# Shaping a minibinder for a DUF4157 domain-containing protein

The target is a DUF4157 domain-containing protein from Gemmatimonadota.

Target sequence: MERSTTQHDAGFVARLVGSLIGRPVALPVDLVRRYPELGEARWRVGGLPPRVGGWCLGQRTVAGITLGRCIWLAPGARVAPELLLHELCHVRQFGRGRAFPFLYVWESLRRGYHQNRFEAEADAFARGVLAERPPA

Starting binder: QKLSKKEQKKFLRFIAFLEMTFSFFEIEELLDKIEDEDGDEEEKEIAKERLEQLLEIFMRFFEIIEKNQ

Folding the sequences together gives this model.
């Protein structure tokens, strides 16, 4: 699509931000009521982060990716509680200290993505929450 | 220990992921400054300029990803 060369106003910055780092999204109200811990994160849809995550894994995209307190969902991804809770665990892992991204990469290089202990922790967290509070 | 070419590419992908992660932390801080109603307007303008610079970097990443689909 053609790019406007004359527009550097606040509207242009907001559109660029939305295209590159995704747009904020509100989770369904029932889901937040059932799992209020999801409020610990900022939720976004689209942008580059899911595609960069996919690129790192040799895929086109990933369904969700967490950077700091912010979780990106790929466009059209199902809003499944297991995915959301898995990503929330990553928010908590980021919160433990600034070393987490380095530890995660080291673990992935040493043991592979599928055997990464931080991924196993996130899976166990999501399964544990769902066992105690099944989806409605 | 020496890395194979396949392992070197995987390592470079993870380094790029780390760079994006830390750039996003800065982008979040800039957005917080810009949206602070009580913030100094000169500081907000500086933050907007820096945000535009960082978004150009993200746009270049997007172009690379589109070419490598």
């Amino acid at each position: 699509m053609e790019r406007s060369t004359t527009q550097h106003d606040a509207g242009f910055v907001a559109r660029l931000v939305g295209s590159l780092i995704g747009r904020p999204v509100a989770l369904p109200v029932d889901l937040v009521r059932r799992y209020p811990e999801l409020g610990e994160a900022r939720w976004r849809v689209g942008g580059l982060p899911p595609r960069v995550g996919g690129w790192c894994l040799g895929q086109r995209t990933v369904a969700g990716i967490t950077l700091g307190r912010c979780i990106w969902l790929a466009p059209g991804a199902r809003v499944a509680p297991e995915l959301l809770l898995h990503e929330l665990c990553h928010v908590r892992q980021f919160g433990r200290g600034r070393a987490f991204p380095f530890l995660y990469v080291w673990e992935s290089l040493r043991r592979g993505y599928h055997q990464n202990r931080f991924e196993a922790e996130a899976d166990a967290f999501a399964r544990g929450v769902l066992a105690e509070r099944p989806p409605a | 220990q020496k890395l194979s070419k396949k392992e070197q590419k995987k390592f470079l992908r993870f380094i790029a992921f780390l760079e994006m992660t830390f750039s996003f932390f800065e982008i979040e801080e800039l957005l917080d400054k810009i949206e602070d109603e009580d913030g100094d307007e000169e500081e907000k303008e500086i933050a907007k300029e820096r945000l535009e610079q960082l978004l150009e970097i993200f746009m270049r990443f997007f172009e690379i990803i589109e070419k490598n689909q």

Every structure and outcome here reflects how a prediction model sees the interface, and none comes from a laboratory measurement.

## The binder's tail and two helices

Consider N68F, in the tail of the starting binder, which is our first template and has no reliable placement on the target. Does it raise, lower or preserve predicted binding? It preserves it. The mutant cannot be placed reliably either, so the template stays.

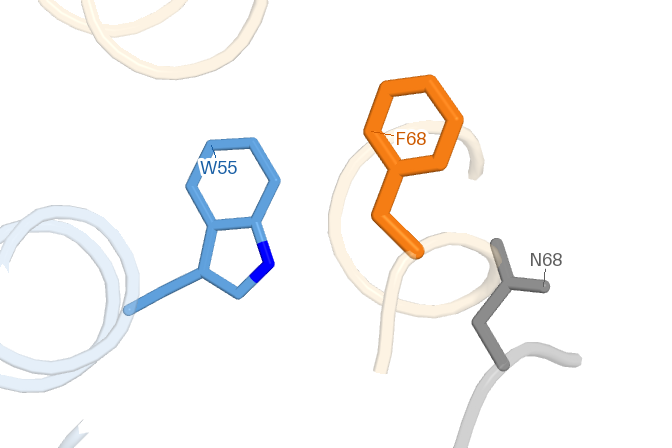
N68F near target W55, with the old binder laid onto the new pose, the old side chain gray, the new one orange and target residues blue. The close-ups each come from a single predicted structure, whose polar contacts are dashed; the discussion ignores those that don't recur across predictions.

Can I65V, which shortens a side chain in the binder's second helix, be regarded as beneficial? No, it is predicted to be inconsequential, and the binder's position remains uncertain.

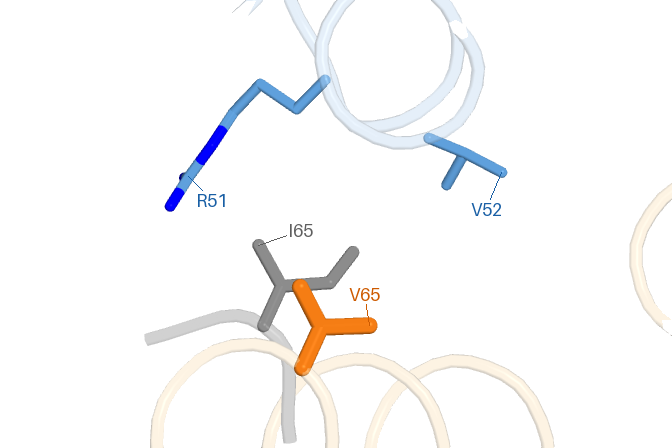
I65V with target R51 and V52.

Suppose a mutant with G39S in the connecting loop and K48F in the second helix is said to bind about as well as the template. True or false? True, in the prediction. There are still no trustworthy contacts to interpret.

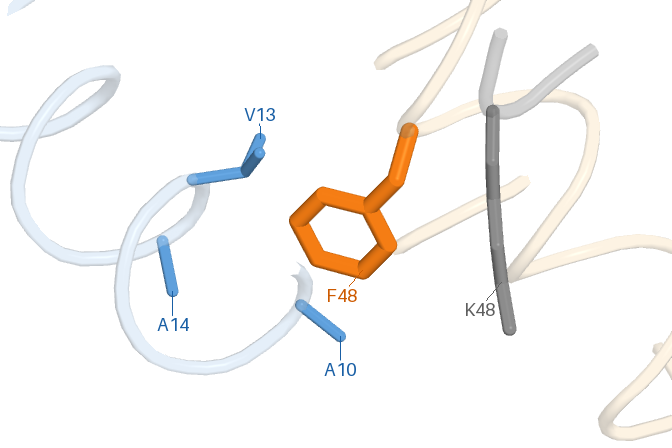
K48F with target A10, V13 and A14.

Would R13Q and T21V, both in the first helix, compromise any hold on the target? Probably not: modelled binding stays about the same, again without a settled arrangement.

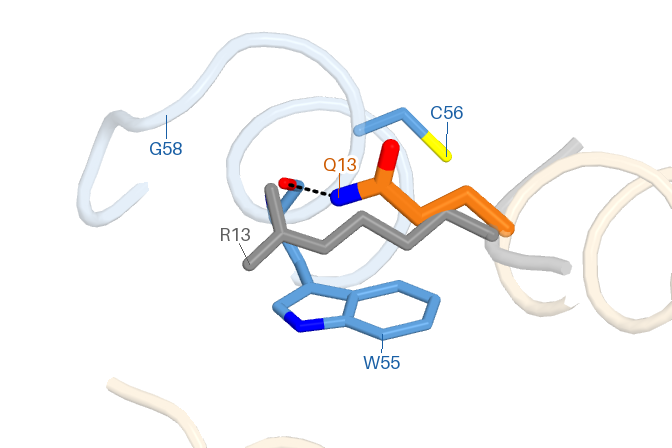
R13Q with target W55, C56 and G58.

Does A16L, which adds hydrophobic bulk to the first helix, enhance binding? No, predicted binding is essentially unaltered and the placement stays unresolved. None of the mutations so far is carried forward.

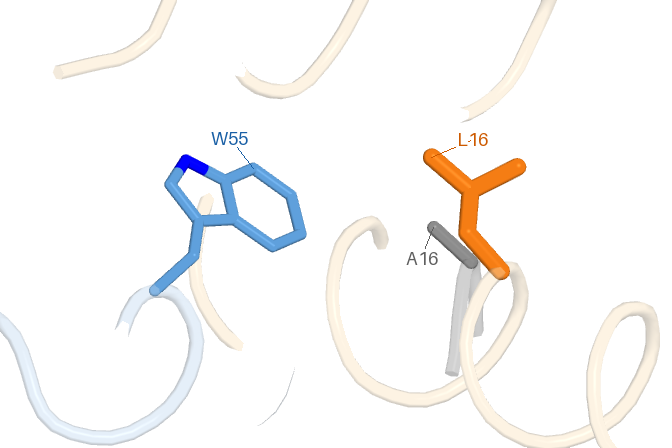
A16L with target W55.

## Around target L20 and W55

Consider F58W, in the second helix, where the phenylalanine has no dependable contacts. Does it raise, lower or preserve predicted binding? It raises it greatly, and this mutant becomes the template. The binder now takes a well-defined position, with its W58 against target L20, I21, L48 and P49. The larger ring plausibly spans these hydrophobic residues and anchors the helix.

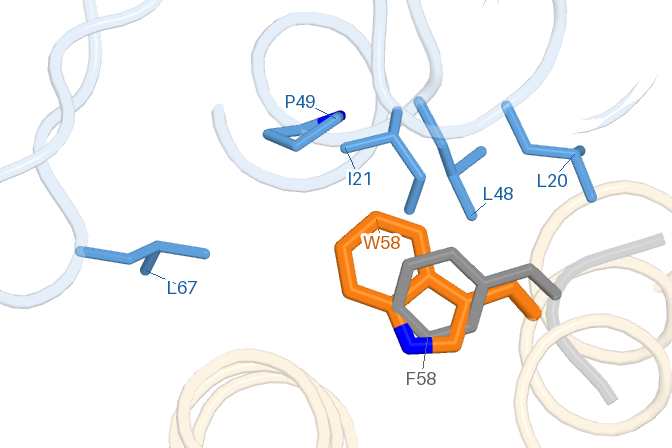
F58W with target L20, I21, L48, P49 and L67.

In the first helix, binder R13 rests on target W55 and C56 and hydrogen-bonds to the W55 backbone, while binder L31 only grazes target R44. Can R13Q with L31M be regarded as beneficial? Yes, predicted binding improves, and both join the template.

Binder Q13 keeps the arginine's contacts, and M31 reaches target V17. Binder K10 trades contact with target L109 for a hydrogen bond to the target's C56 backbone, and binder A16 leaves target W55. Methionine's flexible reach may help, but neither mutation is tested alone.

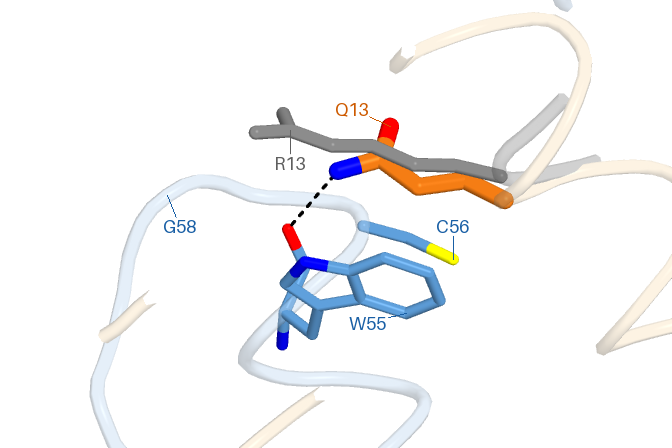
R13Q with target W55, C56 and G58.

## The target's strands and its helix around V105

Binder F24 lies against target L67, C70 and W72, and binder E28 forms a salt bridge with target R42. Is it true that a mutant with F24I and E28M binds about as well as the template? No, it is predicted to bind worse and is set aside.

Binder I24 loses target C70, while M28 touches target R42 and C70 but has no charge for a salt bridge. Binder T21 and F25 lose target L67 and F94 respectively, although binder L55 gains target V17. Either mutation could contribute to the decline.

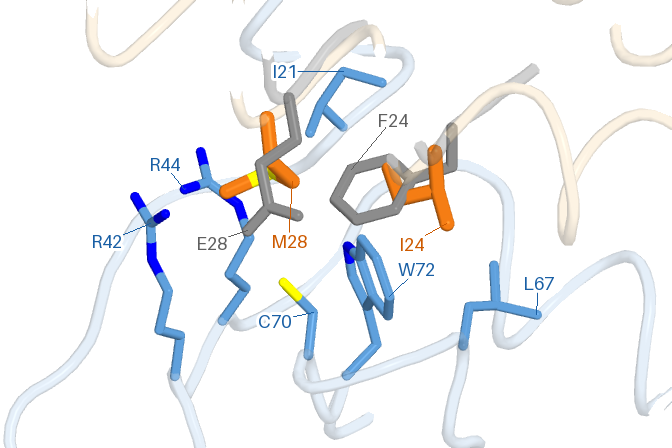
F24I and E28M with target R42, L67, C70 and W72.

Binder F14 sits on target V105, S108 and L109, whereas binder E49 has no lasting partner. Would F14Y with E49D compromise the hold? That is unlikely, as the computed hold stays about the same, and the template is unchanged. Tyrosine keeps the same neighbours, suggesting room for its hydroxyl, and the aspartate finds no steady partner either.

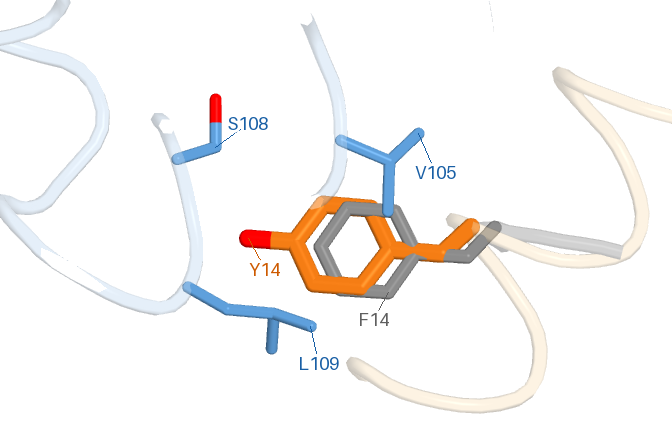
F14Y with target V105, S108 and L109.

Return to binder F24, on target L67, C70 and W72. Does F24I alone enhance binding? No, it sharply reduces predicted binding. Isoleucine again misses target C70, and binder T21 and F25 again lose target L67 and F94. New contacts, including binder F17 on target L67 and P101, do not compensate. A broad, flat ring probably covers these strands better than a short, branched chain.

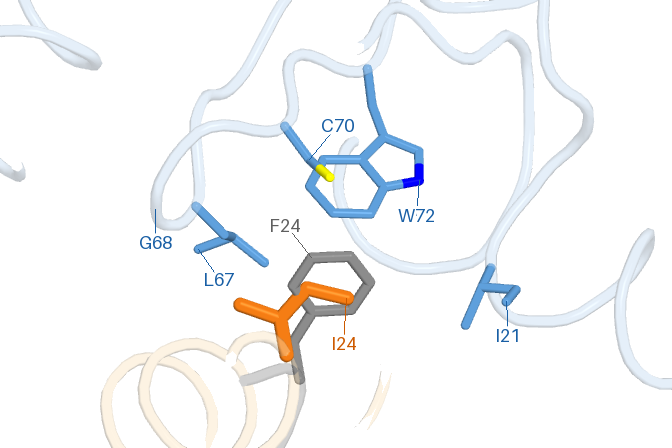
F24I with target L67, C70 and W72.

## Along the binder's helices

Consider Q53K, at a second-helix position with no persistent target contact. Does it raise, lower or preserve predicted binding? It preserves it and is not adopted. Lysine also stays unengaged, which probably explains why the added charge matters little.

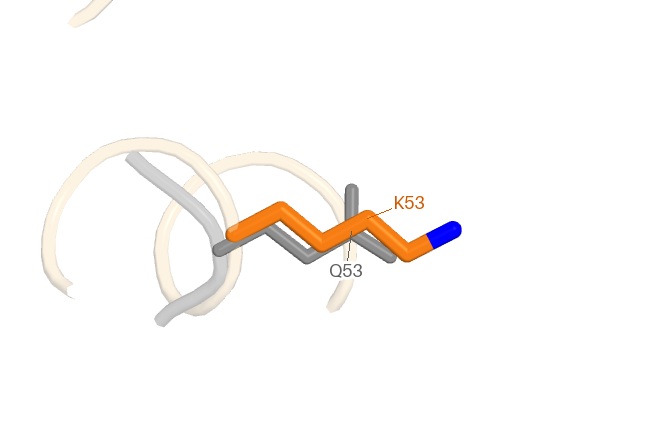
Q53K, with no target residue near enough to draw.

Binder L18 touches target P101, F102 and V105, and binder L55 touches target L16, L20 and I21. Can L18M with L55V be regarded as beneficial? No, the pair is predicted to be strongly detrimental.

Methionine retains its partners, but the shorter valine no longer reaches target I21. Amid other shifts, binder K10 loses its hydrogen bond, and binder T21 and F22 lose target L67 and P101. Valine's shorter reach and poorer fit to helices are plausible causes, though L18M cannot be cleared.

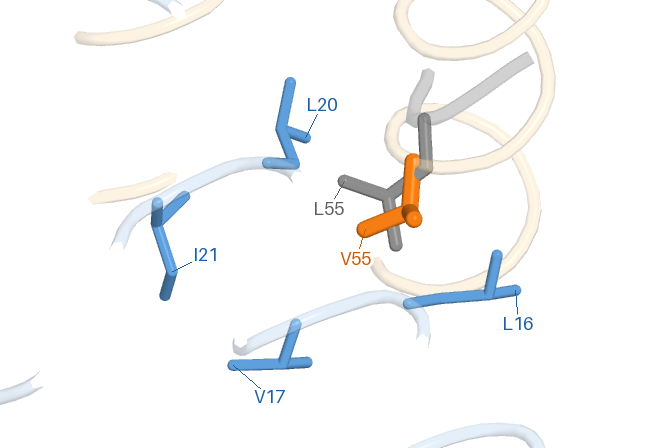
L55V with target L16, V17, L20 and I21.

Binder I64 leans on target W55. True or false: the I64L mutant and the template bind about equally? False, the mutant is predicted to bind far worse. Leucine makes no steady target contact, and binder F14, T21 and F22 lose target S108, L67 and P101 respectively, despite gains at binder A16 and F24. These side chains are the same size, so the position of the branch seems to matter.

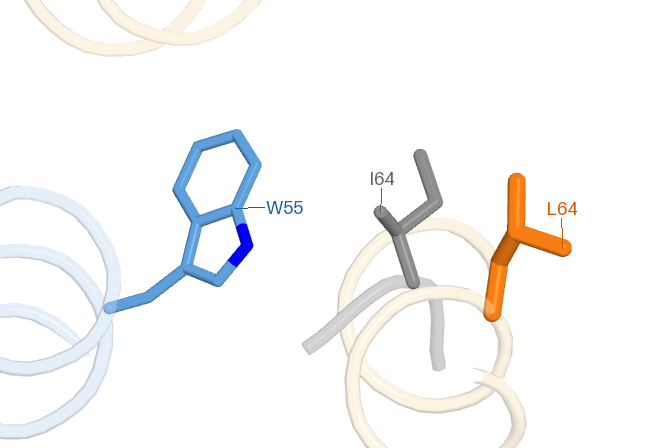
I64L with target W55.

Would L18I compromise the hold where binder L18 meets target P101, F102 and V105? Probably not: modelled binding is about the same, and the template stands. Isoleucine touches the same residues, so this patch appears more tolerant of altered branching.

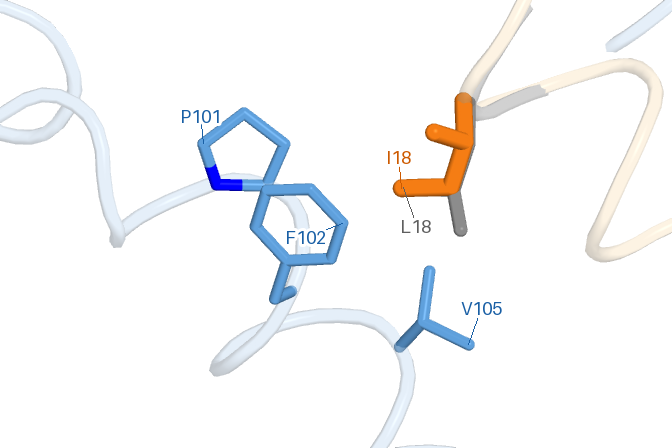
L18I with target P101, F102 and V105.

## Polar contacts and their neighbours

Binder E28 both rests against target R42 and pairs with its charge. Does E28D enhance binding? No, predicted binding is essentially unaltered, so glutamate stays. Aspartate gives up the packing but forms salt bridges with target R42 and R69, suggesting that either acid suits this basic patch.

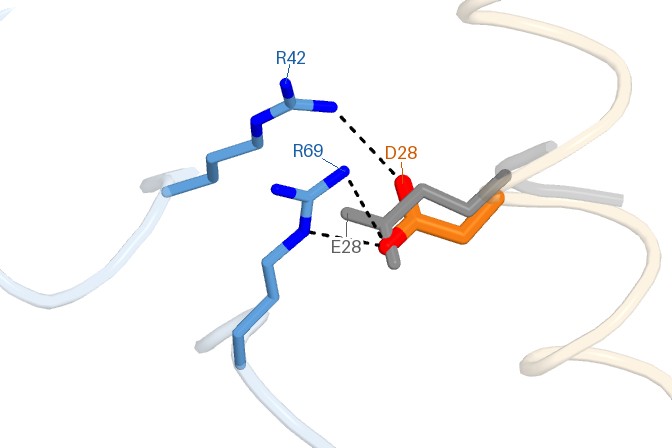
E28D with target R42 and R69.

Consider Q13W with E49N. Binder Q13 touches target W55 and C56 and hydrogen-bonds to the W55 backbone, while binder E49 has no steady contact. Does the pair raise, lower or preserve predicted binding? It lowers it greatly.

Binder W13 keeps the packing without the hydrogen bond, and N49 remains unengaged. Binder K10 also loses its bond to target C56, and binder M20 and T21 leave target L67. Position 13 may need a flexible hydrogen-bond donor, as arginine and glutamine both are, although E49N could share the blame.

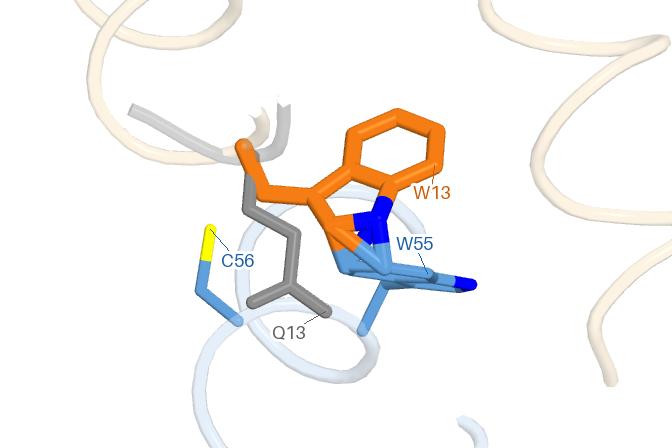
Q13W with target W55 and C56.

Binder E52 hydrogen-bonds to target H8 and touches target V13, while binder I65 nestles against target R51, V52 and W55. Can E52Q with I65D be regarded as beneficial? No, the prediction is far worse, and the binder no longer has a reliable placement. Burying aspartate against hydrophobic side chains would be costly, but its effect cannot be separated from the loss of charge at position 52.

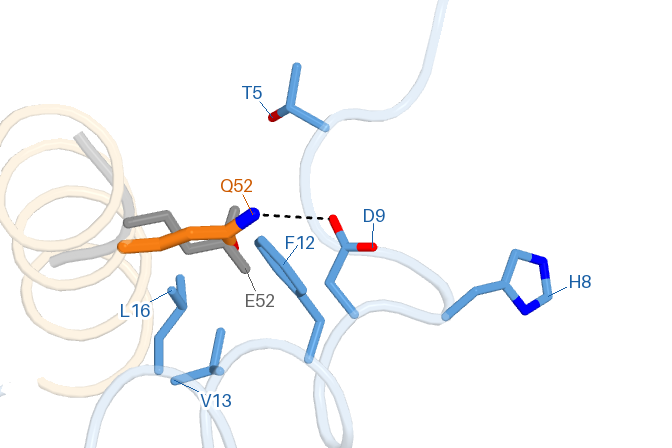
E52Q with target H8, D9, F12 and V13.

## The binder's C-terminal region

Binder F61 contacts target L48, and binder Q69 only brushes target R51, Q59 and R60. Is it true that a mutant with F61I and Q69P binds about as well as the template? No, it is predicted to bind better and becomes the template.

Binder I61 retains target L48, P69 lightly touches target W55, and the backbone of binder N68 gains a hydrogen bond to that tryptophan. Proline may restrain the tail in a useful shape, but the gain belongs to the pair.

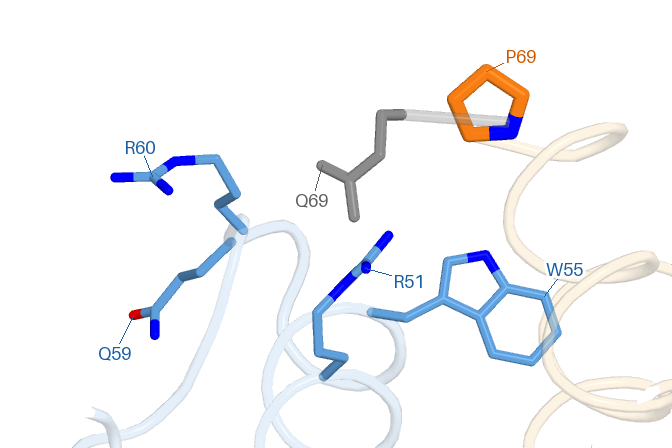
Q69P with target R51, W55, Q59 and R60.

With binder N68 now hydrogen-bonded to target W55, does N68F enhance binding? No, predicted binding is about the same, and asparagine stays. The bond survives, presumably because it uses the binder's backbone and asks little of the side chain.

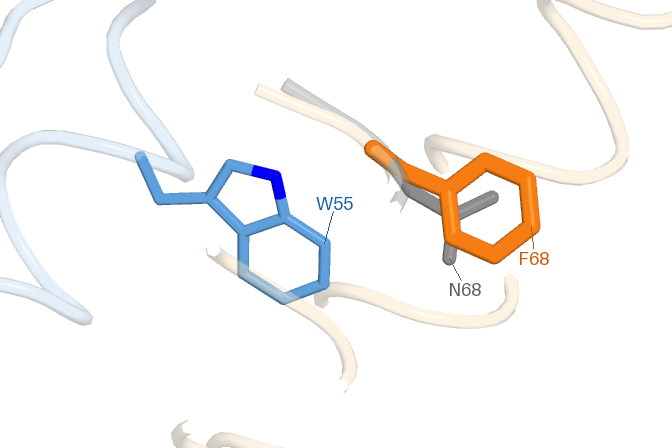
N68F with target W55.

## The whole interface

The best design carries R13Q, L31M, F58W, F61I and Q69P. It has a confidently modelled interface and is predicted to bind far better than the start.

Final binder: QKLSKKEQKKFLQFIAFLEMTFSFFEIEELMDKIEDEDGDEEEKEIAKERLEQLLEIWMRIFEIIEKNP

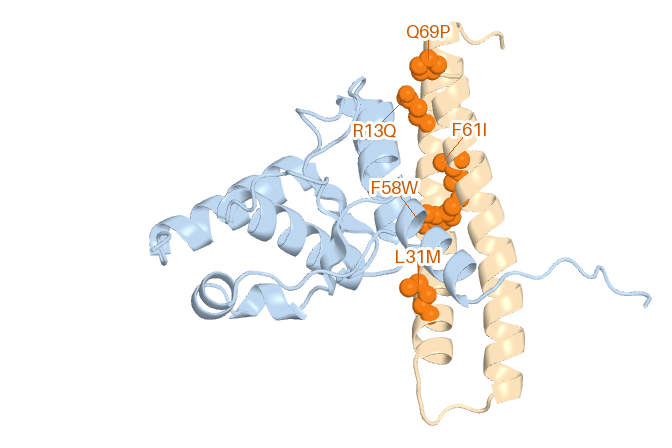
The final complex, with the target pale blue, the binder pale orange and side chains that differ from the start as orange spheres.

The predictions favor a broad, closely fitted hydrophobic face. Single mutations give the clearest evidence: tryptophan at binder position 58 for target L20, I21, L48 and P49, phenylalanine at 24 for target L67, C70 and W72, and isoleucine at 64 for target W55. The patch around target V105 is more forgiving, accepting phenylalanine or tyrosine at binder position 14 and leucine or isoleucine at 18. Either acid at binder position 28 pairs with target R42.

Paired mutations lend more tentative support to glutamine at binder position 13 for the target's W55 backbone, methionine at 31, leucine at 55, a hydrophobic residue at 65, and isoleucine at 61 together with proline at 69.

The predictions argue against isoleucine at binder position 24 and leucine at 64 and, less certainly, against a bulky ring at 13, a shorter chain at 55 or an acid at 65. They also favor keeping the wider fit intact: every weakened mutant that can still be placed loses the contact between binder T21 and target L67, even when its mutations lie elsewhere.